The target is a Cna B-type domain-containing protein from Staphylococcus aureus.

Target sequence: TTDINGTTITNKYTPRETAATVTKNWDDNNNQDGKRPTEIKVELYQDGKSTGKTAILNESNNWTHTWTGLDEKAKGQQVKYTVDELTKVNCYTTHVDNNDMGNLIVTNKYTPEKPNKPIYPENPKD

Starting nanobody, numbered sequentially along the chain: QVQLQESGGGLVQAGGSLRLSCAASGSTSSFSLAGWYRQAPGKQREFVAISINGETYYAGSVKGRFTISRDNAKNTVYLQMNSLEPEDTAVYYCNVNARNKRYWGQGTQVTVSA

Co-folded model of the target and the binder:
Amino acid sequence: TTDINGTTITNKYTPRETAATVTKNWDDNNNQDGKRPTEIKVELYQDGKSTGKTAILNESNNWTHTWTGLDEKAKGQQVKYTVDELTKVNCYTTHVDNNDMGNLIVTNKYTPEKPNKPIYPENPKD
Amino acid sequence: QVQLQESGGGLVQAGGSLRLSCAASGSTSSFSLAGWYRQAPGKQREFVAISINGETYYAGSVKGRFTISRDNAKNTVYLQMNSLEPEDTAVYYCNVNARNKRYWGQGTQVTVSA
């Protein structure tokens, strides 16, 4: 874009921009023990380095967030975006699926050390 | 439970246009988020367009050429693709968020020939 006012010519580059969407998934048998928090916080990373961009995920935003205006490439290479969950959620194990920068999924699986009910082993007796 | 069915893909010459549709069926009639993603051979799936909270966002490579829209009465999401280029060749996937869950379609092939 050329700025005519003030006699300065500024060439505005339209960078290739992309977005990343994070979705929170709860693997807790419909909140079986009532331990699911009402919100969690995530942070966006660029090629393994913190961007400082965070988001709160909760019911009001359908456990999703989209960061926009992100660089698609840096130095000719496609940028990889990942997320990490900043909120420690007791009784849950966190898995982050960072395989697709346009579809980041954070899953908390309910894995209490002392459940309210016995947890059957992975290979139960029939 | 939400099922998504994409349509409208196909073969088109460079400079041409296509309109993709994504019809949703199942237990919900509205979406908090609707989007389009694509995956070219040998590449990771990448963001194309998203509609959320009354706003739209586009990948830089398609901005100004593609338009996402919705018809909430028909539970359908659209992607109008204009000025197509060979690098737009990919399988296009729609996705939606409904009731705290994210759903994906099976994809539709778009091939843009030189």
């Amino acid at each position: 874009t050329t700025d005519i006012n003030g006699t300065t010519i500024t060439n505005k580059y339209t960078p290739r921009e992309t977005a990343a969407t994070v979705t929170k998934n709860w693997d807790d048998n419909n909140n079986q023990d009532g331990k699911r928090p009402t919100e969690i916080k995530v942070e966006l990373y660029q090629d393994g380095k913190s961007t400082g961009k965070t988001a709160i995920l909760n019911e009001s935003n359908n456990w999703t967030h989209t960061w926009t205006g992100l660089d698609e490439k840096a130095k000719g290479q496609q940028v990889k975006y990942t997320v990490d969950e900043l909120t420690k959620v007791n009784c849950y194990t966190t898995h982050v699926d960072n395989n697709d920068m346009g579809n980041l999924i954070v899953t908390n699986k309910y894995t209490p050390e002392k459940p309210n009910k016995p947890i059957y082993p992975e290979n139960p007796k029939d | 439970q939400v099922q998504l069915q994409e349509s409208g893909g196909g073969l088109v010459q460079a400079g041409g246009s296509l309109r993709l549709s994504c019809a949703a069926s199942g237990s919900t009639s509205s979406f908090s988020l609707a989007g389009w993603y694509r995956q070219a051979p040998g590449k990771q799936r990448e963001f194309v367009a998203i509609s959320i909270n009354g706003e739209t966002y586009y990948a830089g490579s398609v901005k100004g050429r593609f338009t996402i829209s919705r018809d909430n009465a028909k539970n359908t999401v659209y992607l109008q693709m204009n000025s197509l280029e060979p690098e737009d060749t990919a399988v296009y996937y729609c996705n939606v968020n409904a009731r705290n869950k994210r759903y994906w379609g099976q994809g539709t092939q778009v091939t843009v020939s030189a």

All structures and outcomes here were computed, and none was measured in an assay.

The first trial changed the binder by N to L at position 97 and R to S at position 102, both in CDR3. The variant was predicted to bind more weakly than the reference, the best design so far. Binder N97 had only brushed the target, but R102 had hydrogen-bonded to target T23 and N103. Serine may have been too short to replace it, though the variant had no reliable pose to show this.

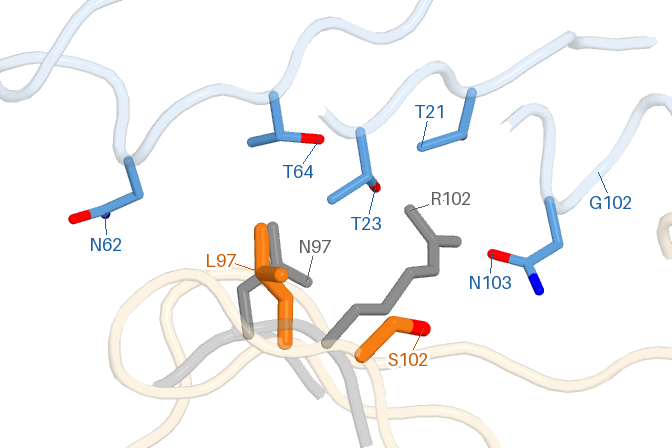
R to S at position 102 and N to L at position 97 near target T23 and N103, with old side chains gray, new ones orange and target residues blue. Throughout, dashed lines are the polar contacts of just the one model drawn; a bond that most other predictions lack is treated as absent in the text.

With I to E at position 50, N to Q at position 97 and N to M at position 100, the binder seemed in the model to bind less strongly than the reference. All the original residues had made only marginal contact, I50 from CDR2 and the others from CDR3. The variant could not be placed with confidence, and the old contacts did not explain the loss.

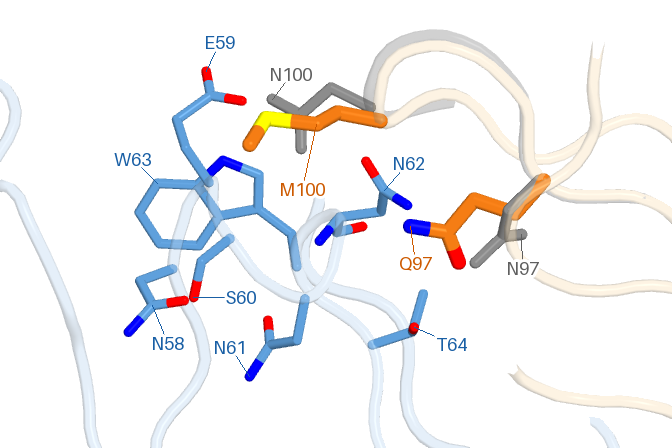
N to M at position 100 and N to Q at position 97, laid onto the reference pose near target N62, W63 and T64.

The binder was next changed by I to D at position 52, N to R at position 97 and R to N at position 102. What followed for predicted binding was impairment. Binder I52, in CDR2, had merely grazed target T64, so R102 was again the only replaced residue with firm contacts. With the pose uncertain, no single mutation could be blamed.

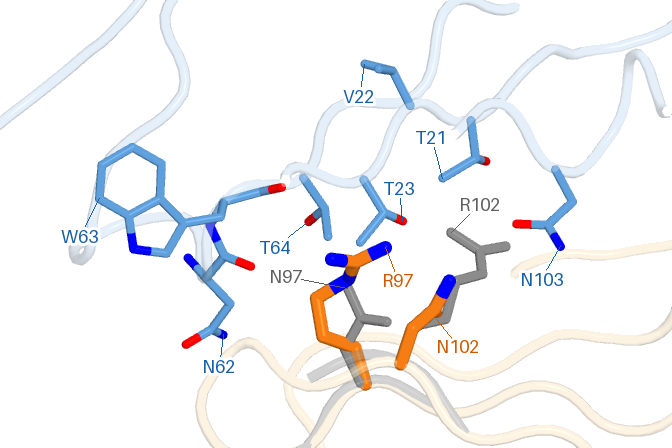
R to N at position 102 and N to R at position 97, laid onto the reference pose near target T23, T64 and N103.

The variant with I to N at position 50 probably bound far better, according to the prediction. Isoleucine had hardly reached target T21 and T66, whereas asparagine hydrogen-bonded to T21 and the backbone of G102. An amide can both donate and accept hydrogen bonds, which likely suited this polar spot. In the binder's framework, F47 gained packing against target M101 and G102, the G60 backbone bonded to target E72, and E46 no longer sat close to that like charge. This variant became the reference.

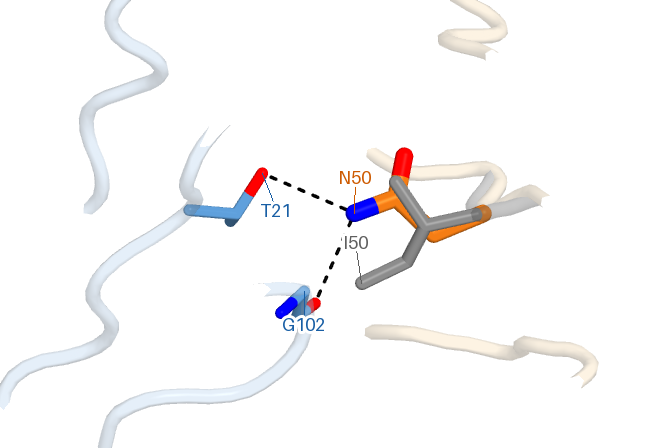
I to N at position 50 beside target T21 and G102, with the old binder laid onto the new pose.

Versus this reference, N to Y at position 50 with Y to N at position 57 was predicted to bind far worse. No dependable pose emerged. The mutations removed the amide that had bonded to target T21 and G102, along with the CDR2 ring that had rested on target A19, T66 and T68. Either loss could have mattered.

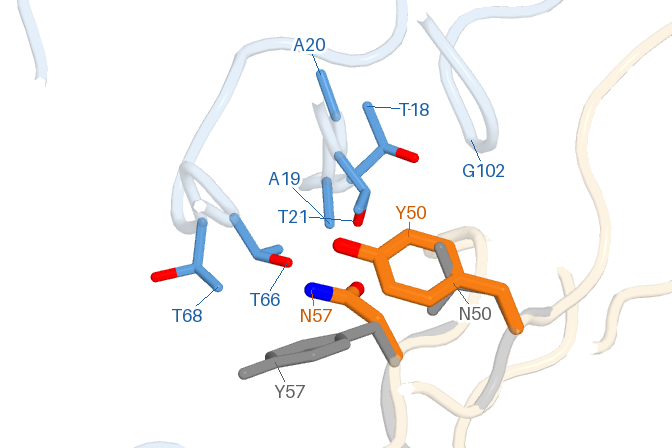
N to Y at position 50 and Y to N at position 57, laid onto the reference pose near target A19, T21, T66, T68 and G102.

On its own, N to H at position 97 was strongly unfavorable for predicted binding. In the reference, binder N97 hydrogen-bonded to target N103; histidine instead lay against T23 and bonded to N25. Binder F47 lost its packing on target M101, Y57 its packing on A19, and G60 its bond to E72. The new contacts apparently did not make up for those given up.

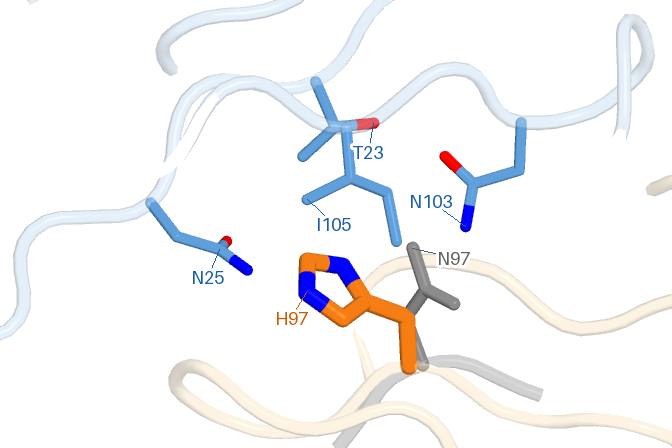
N to H at position 97, with target T23, N25, N103 and I105.

The variant with L to N at position 33, in CDR1, was expected to show much weaker binding than the reference. Leucine had packed against target N103, and the variant found no convincing pose. In these surroundings, asparagine presumably could not compensate for the lost packing.

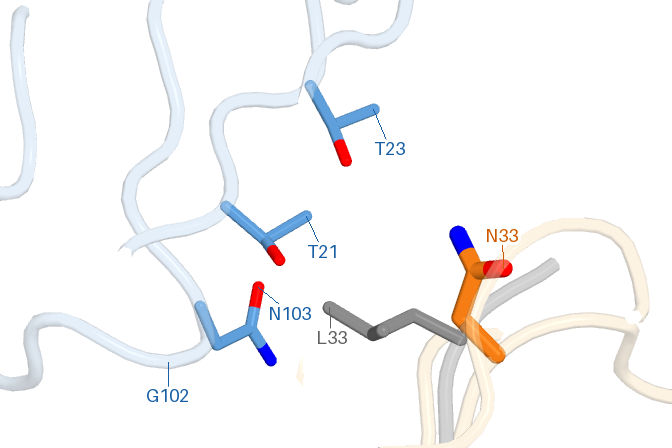
L to N at position 33, laid onto the reference pose near target T21, T23, G102 and N103.

When L to N at position 33 came with I to P at position 52 and N to Q at position 100, the binder seemed in the model to bind more strongly than the reference. Binder N33 now hydrogen-bonded to target N103 and the G102 backbone. Proline kept the packing on target T21 but gave up T64, while the longer Q100 stayed against target N25 and reached the W26 backbone. Binder N53 traded its bond to target T64 for one to the N61 backbone. Since N33 alone had hurt, the gain depended on one or both companions, perhaps through proline stiffening CDR2. All three mutations were carried forward.

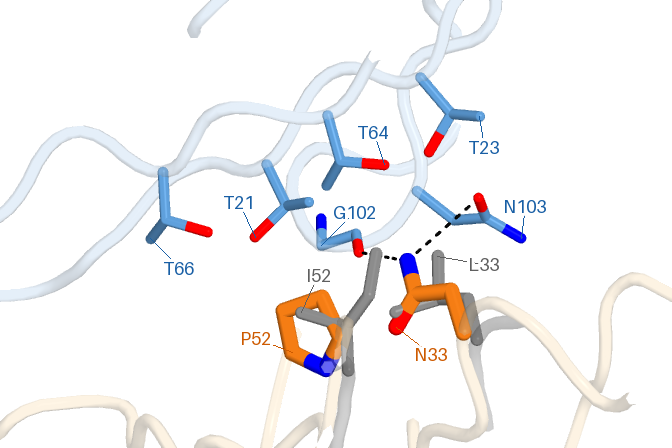
L to N at position 33 and I to P at position 52, with target T21, T64, G102 and N103.

The binder was then changed by N to S at position 33, Y to Q at position 58 and N to I at position 95. The predicted result was severe impairment, without a trustworthy pose. Binder Y58 in CDR2 had made little contact, but N33 and the CDR3 residue N95 had each bonded to target N103. Serine is shorter and isoleucine's side chain cannot hydrogen-bond, so that polar network probably suffered.

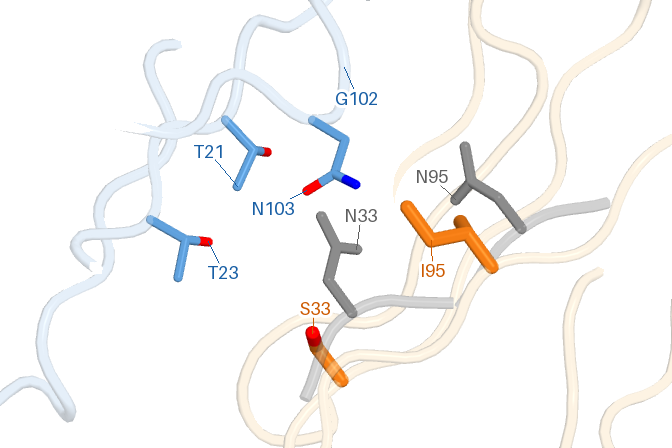
N to S at position 33 and N to I at position 95, with target T21, T23, G102 and N103.

The variant with N to S at position 33, Y to R at position 57 and Q to S at position 100 probably bound far worse, as modelled. Binder S33 kept the bond to target N103 but missed the G102 backbone, and S100 no longer reached W26. R57 bonded to target T21 and stayed on A19, but left T66 and T68. The pose shifted, giving framework Y37 different hydrogen bonds and breaking the salt bridge between binder R45 and target D100.

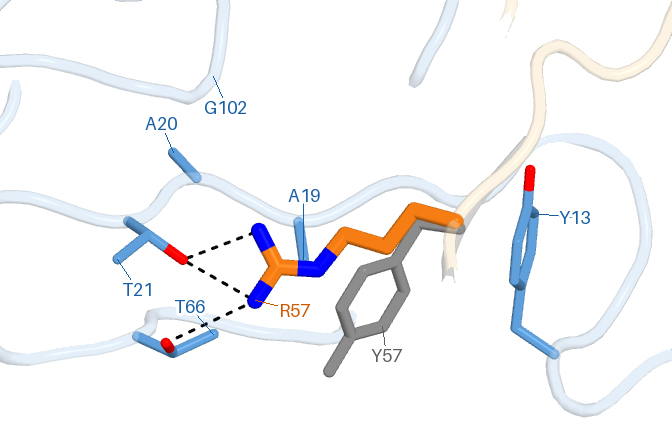
Y to R at position 57 near target A19, T21 and T66, with the old binder laid onto the new pose.

Versus the reference, N to Q at position 53 with N to L at position 97 was predicted to bind far worse. Binder N53, in CDR2, had bonded to target N62 and the N61 backbone, and N97 to target N103. Glutamine may have been a poor fit, and leucine offered no polar group, but an unresolved pose left the cause open.

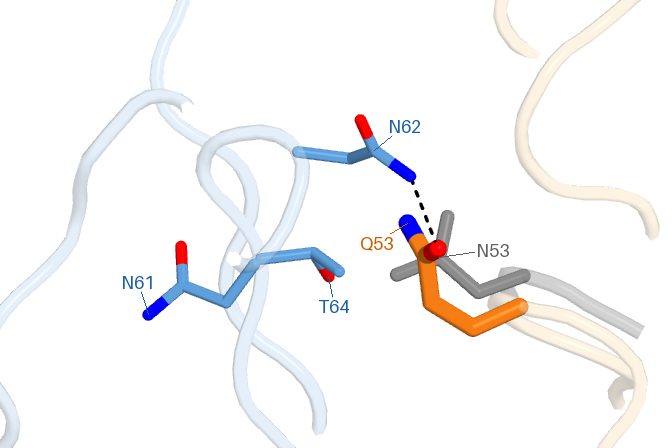
N to Q at position 53, with target N61, N62 and T64.

Alone, R to N at position 102 was about neutral for predicted binding. Arginine had formed a salt bridge with target D97, bonded to the N103 backbone and packed against N103 and I105. Asparagine bonded to N103 and kept the I105 contact, while binder N33 and N97 lost their bonds to N103. The positive charge thus appeared dispensable here. The reference was unchanged.

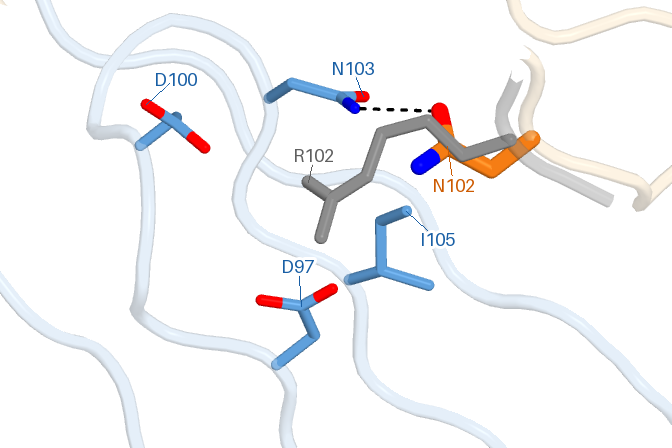
R to N at position 102, with target D97, D100, N103 and I105.

The variant with A to I at position 98 and R to Q at position 102 was expected to show stronger binding than the reference. Binder Q102 replaced the salt bridge with a hydrogen bond to target D97 and still leaned on I105. Binder N53 switched from target N61 back to T64. Position 98 made no consistent contact before or after, but isoleucine could have shaped CDR3, so the credit could not be divided. This pair entered the reference.

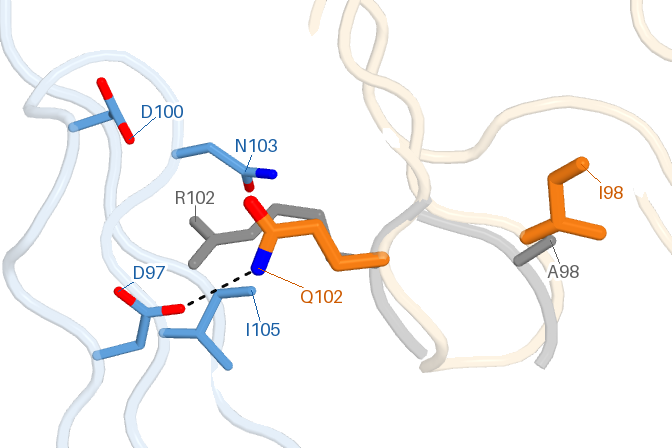
R to Q at position 102 and A to I at position 98, with target D97, D100, N103 and I105.

With N to S at position 33 and Y to R at position 58, the binder seemed in the model to bind much less strongly. Neither new residue held a stable contact, so position 33 lost its bonds to target G102 and N103. Despite some new packing by binder F47 and N53, the contacts of N53 with target T64, Y57 with A19 and G60 with E72 disappeared. Serine again looked too short, although it was not tested alone.

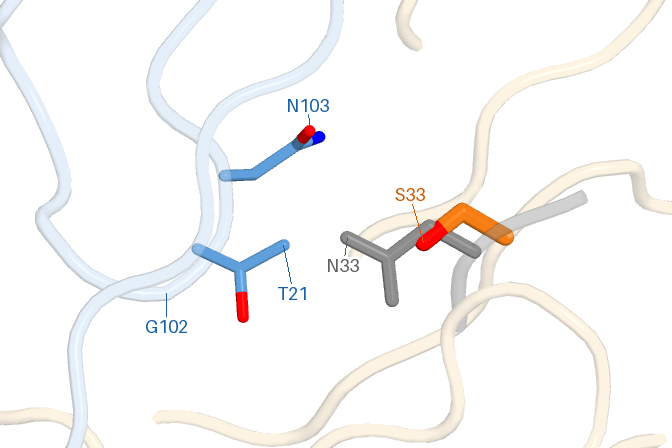
N to S at position 33, with target T21, G102 and N103.

Another trial changed the binder by N to S at position 33 and N to V at position 97. Predicted binding suffered a large impairment, and the pose was uncertain. Each asparagine had bonded to target N103, and a small hydroxyl and a nonpolar branch were probably poor substitutes.

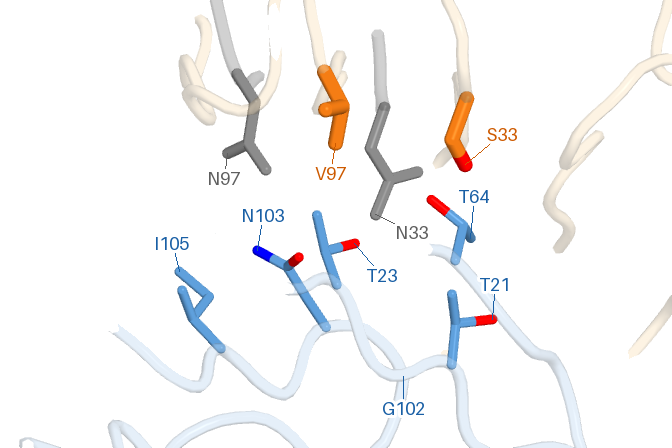
N to S at position 33 and N to V at position 97, with target T21, G102, N103 and I105.

The variant with N to Q at position 33, N to H at position 53 and N to H at position 97 probably bound about as well as the reference, by prediction. Binder Q33 lost the hydrogen bonds of N33, but H53 kept the bond to target T64 and packed against N62 and T64. Unlike in its earlier trial, H97 preserved the bond to target N103, and it also touched I105. Binder Q102 gained a bond to N103 as Y37 exchanged one for packing. Gains and losses may have cancelled, and the reference stayed.

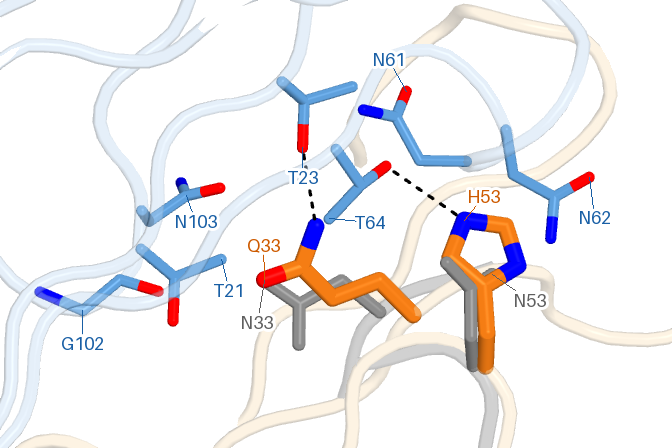
N to Q at position 33 and N to H at position 53, with target N62, T64, G102 and N103.

Versus the reference, N to L at position 33, N to I at position 50 and P to L at position 52 were together predicted to bind far worse. No credible pose was found. Hydrocarbon side chains could not reproduce the asparagines' bonds to target T21, G102 and N103, and leucine may also have disturbed the fit of P52 against T21.

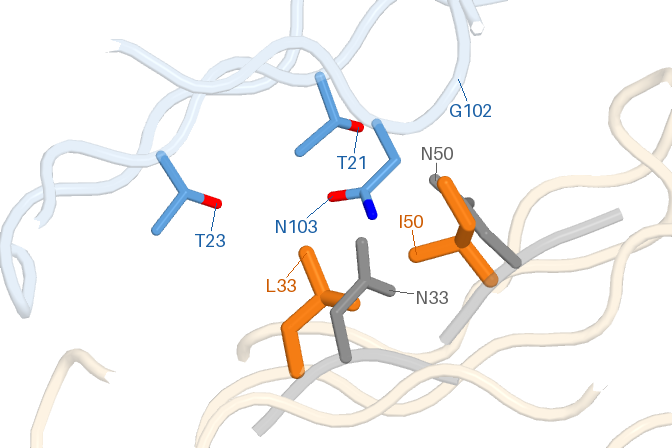
N to L at position 33 and N to I at position 50, with target T21, T23, G102 and N103.

The combination of N to L at position 50, Y to V at position 58 and N to Q at position 97 was strongly unfavorable for predicted binding. The pose was again unreliable. Leucine removed the amide that had bonded to target T21 and G102, a likely cost given the earlier gain from N50. The changes to the peripheral Y58 and to N97, a partner of target N103, may also have contributed.

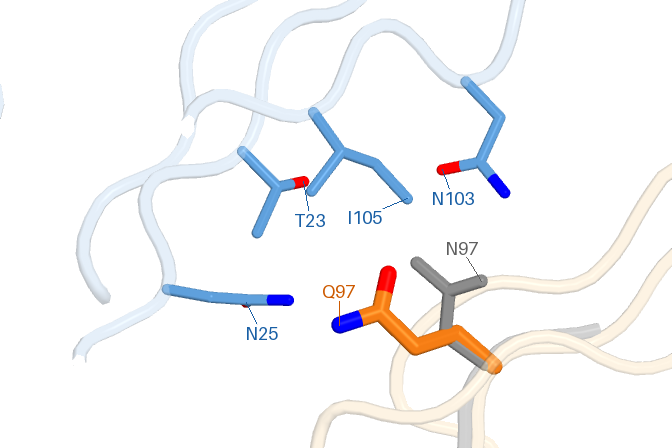
N to Q at position 97, laid onto the reference pose near target T23, N25, N103 and I105.

The best design overall carried N33, N50, P52, I98, Q100 and Q102. It had a confidently modelled interface and was predicted to bind far better than the starting nanobody.

Final sequence: QVQLQESGGGLVQAGGSLRLSCAASGSTSSFSNAGWYRQAPGKQREFVANSPNGETYYAGSVKGRFTISRDNAKNTVYLQMNSLEPEDTAVYYCNVNIRQKQYWGQGTQVTVSA

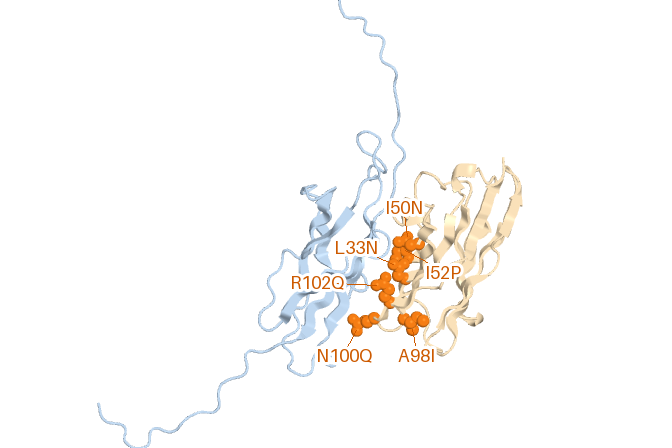
The final complex, with the target pale blue, the binder pale orange and side chains that differ from the start as orange spheres.

Against this target, the predictions favored compact amides facing T21, the G102 backbone and N103. Binder N50 was the clearest case, as the only mutation to help by itself. N95 and N97 bonded to target N103, as did N33, which was favored only in company with P52 and Q100. Around this core, the preferred design had a hydrogen-bonding residue at position 53 for target T64, glutamine at 100 for N25 and W26, and glutamine at 102 for D97 and I105, where no positive charge seemed necessary.

Packing came from binder P52 on target T21 and Y57 on A19, T66 and T68. The framework also took part, though it was never varied: Y37, F47 and W104 met the target loop from D100 to N103, R45 paired with D100, and the backbone of G60 and S61 bonded to E72, with G60 also reaching E17.

The predictions disfavored variants with aliphatic side chains at binder positions 50, 95 or 97, serine at 33, or no aromatic ring at 57, although these changes came in combinations. Histidine at 97 was tolerated only in a variant that kept its bond to target N103. Above all, they favored preserving the hydrogen bonds around target G102 and N103 and judging each mutation together with its neighbors.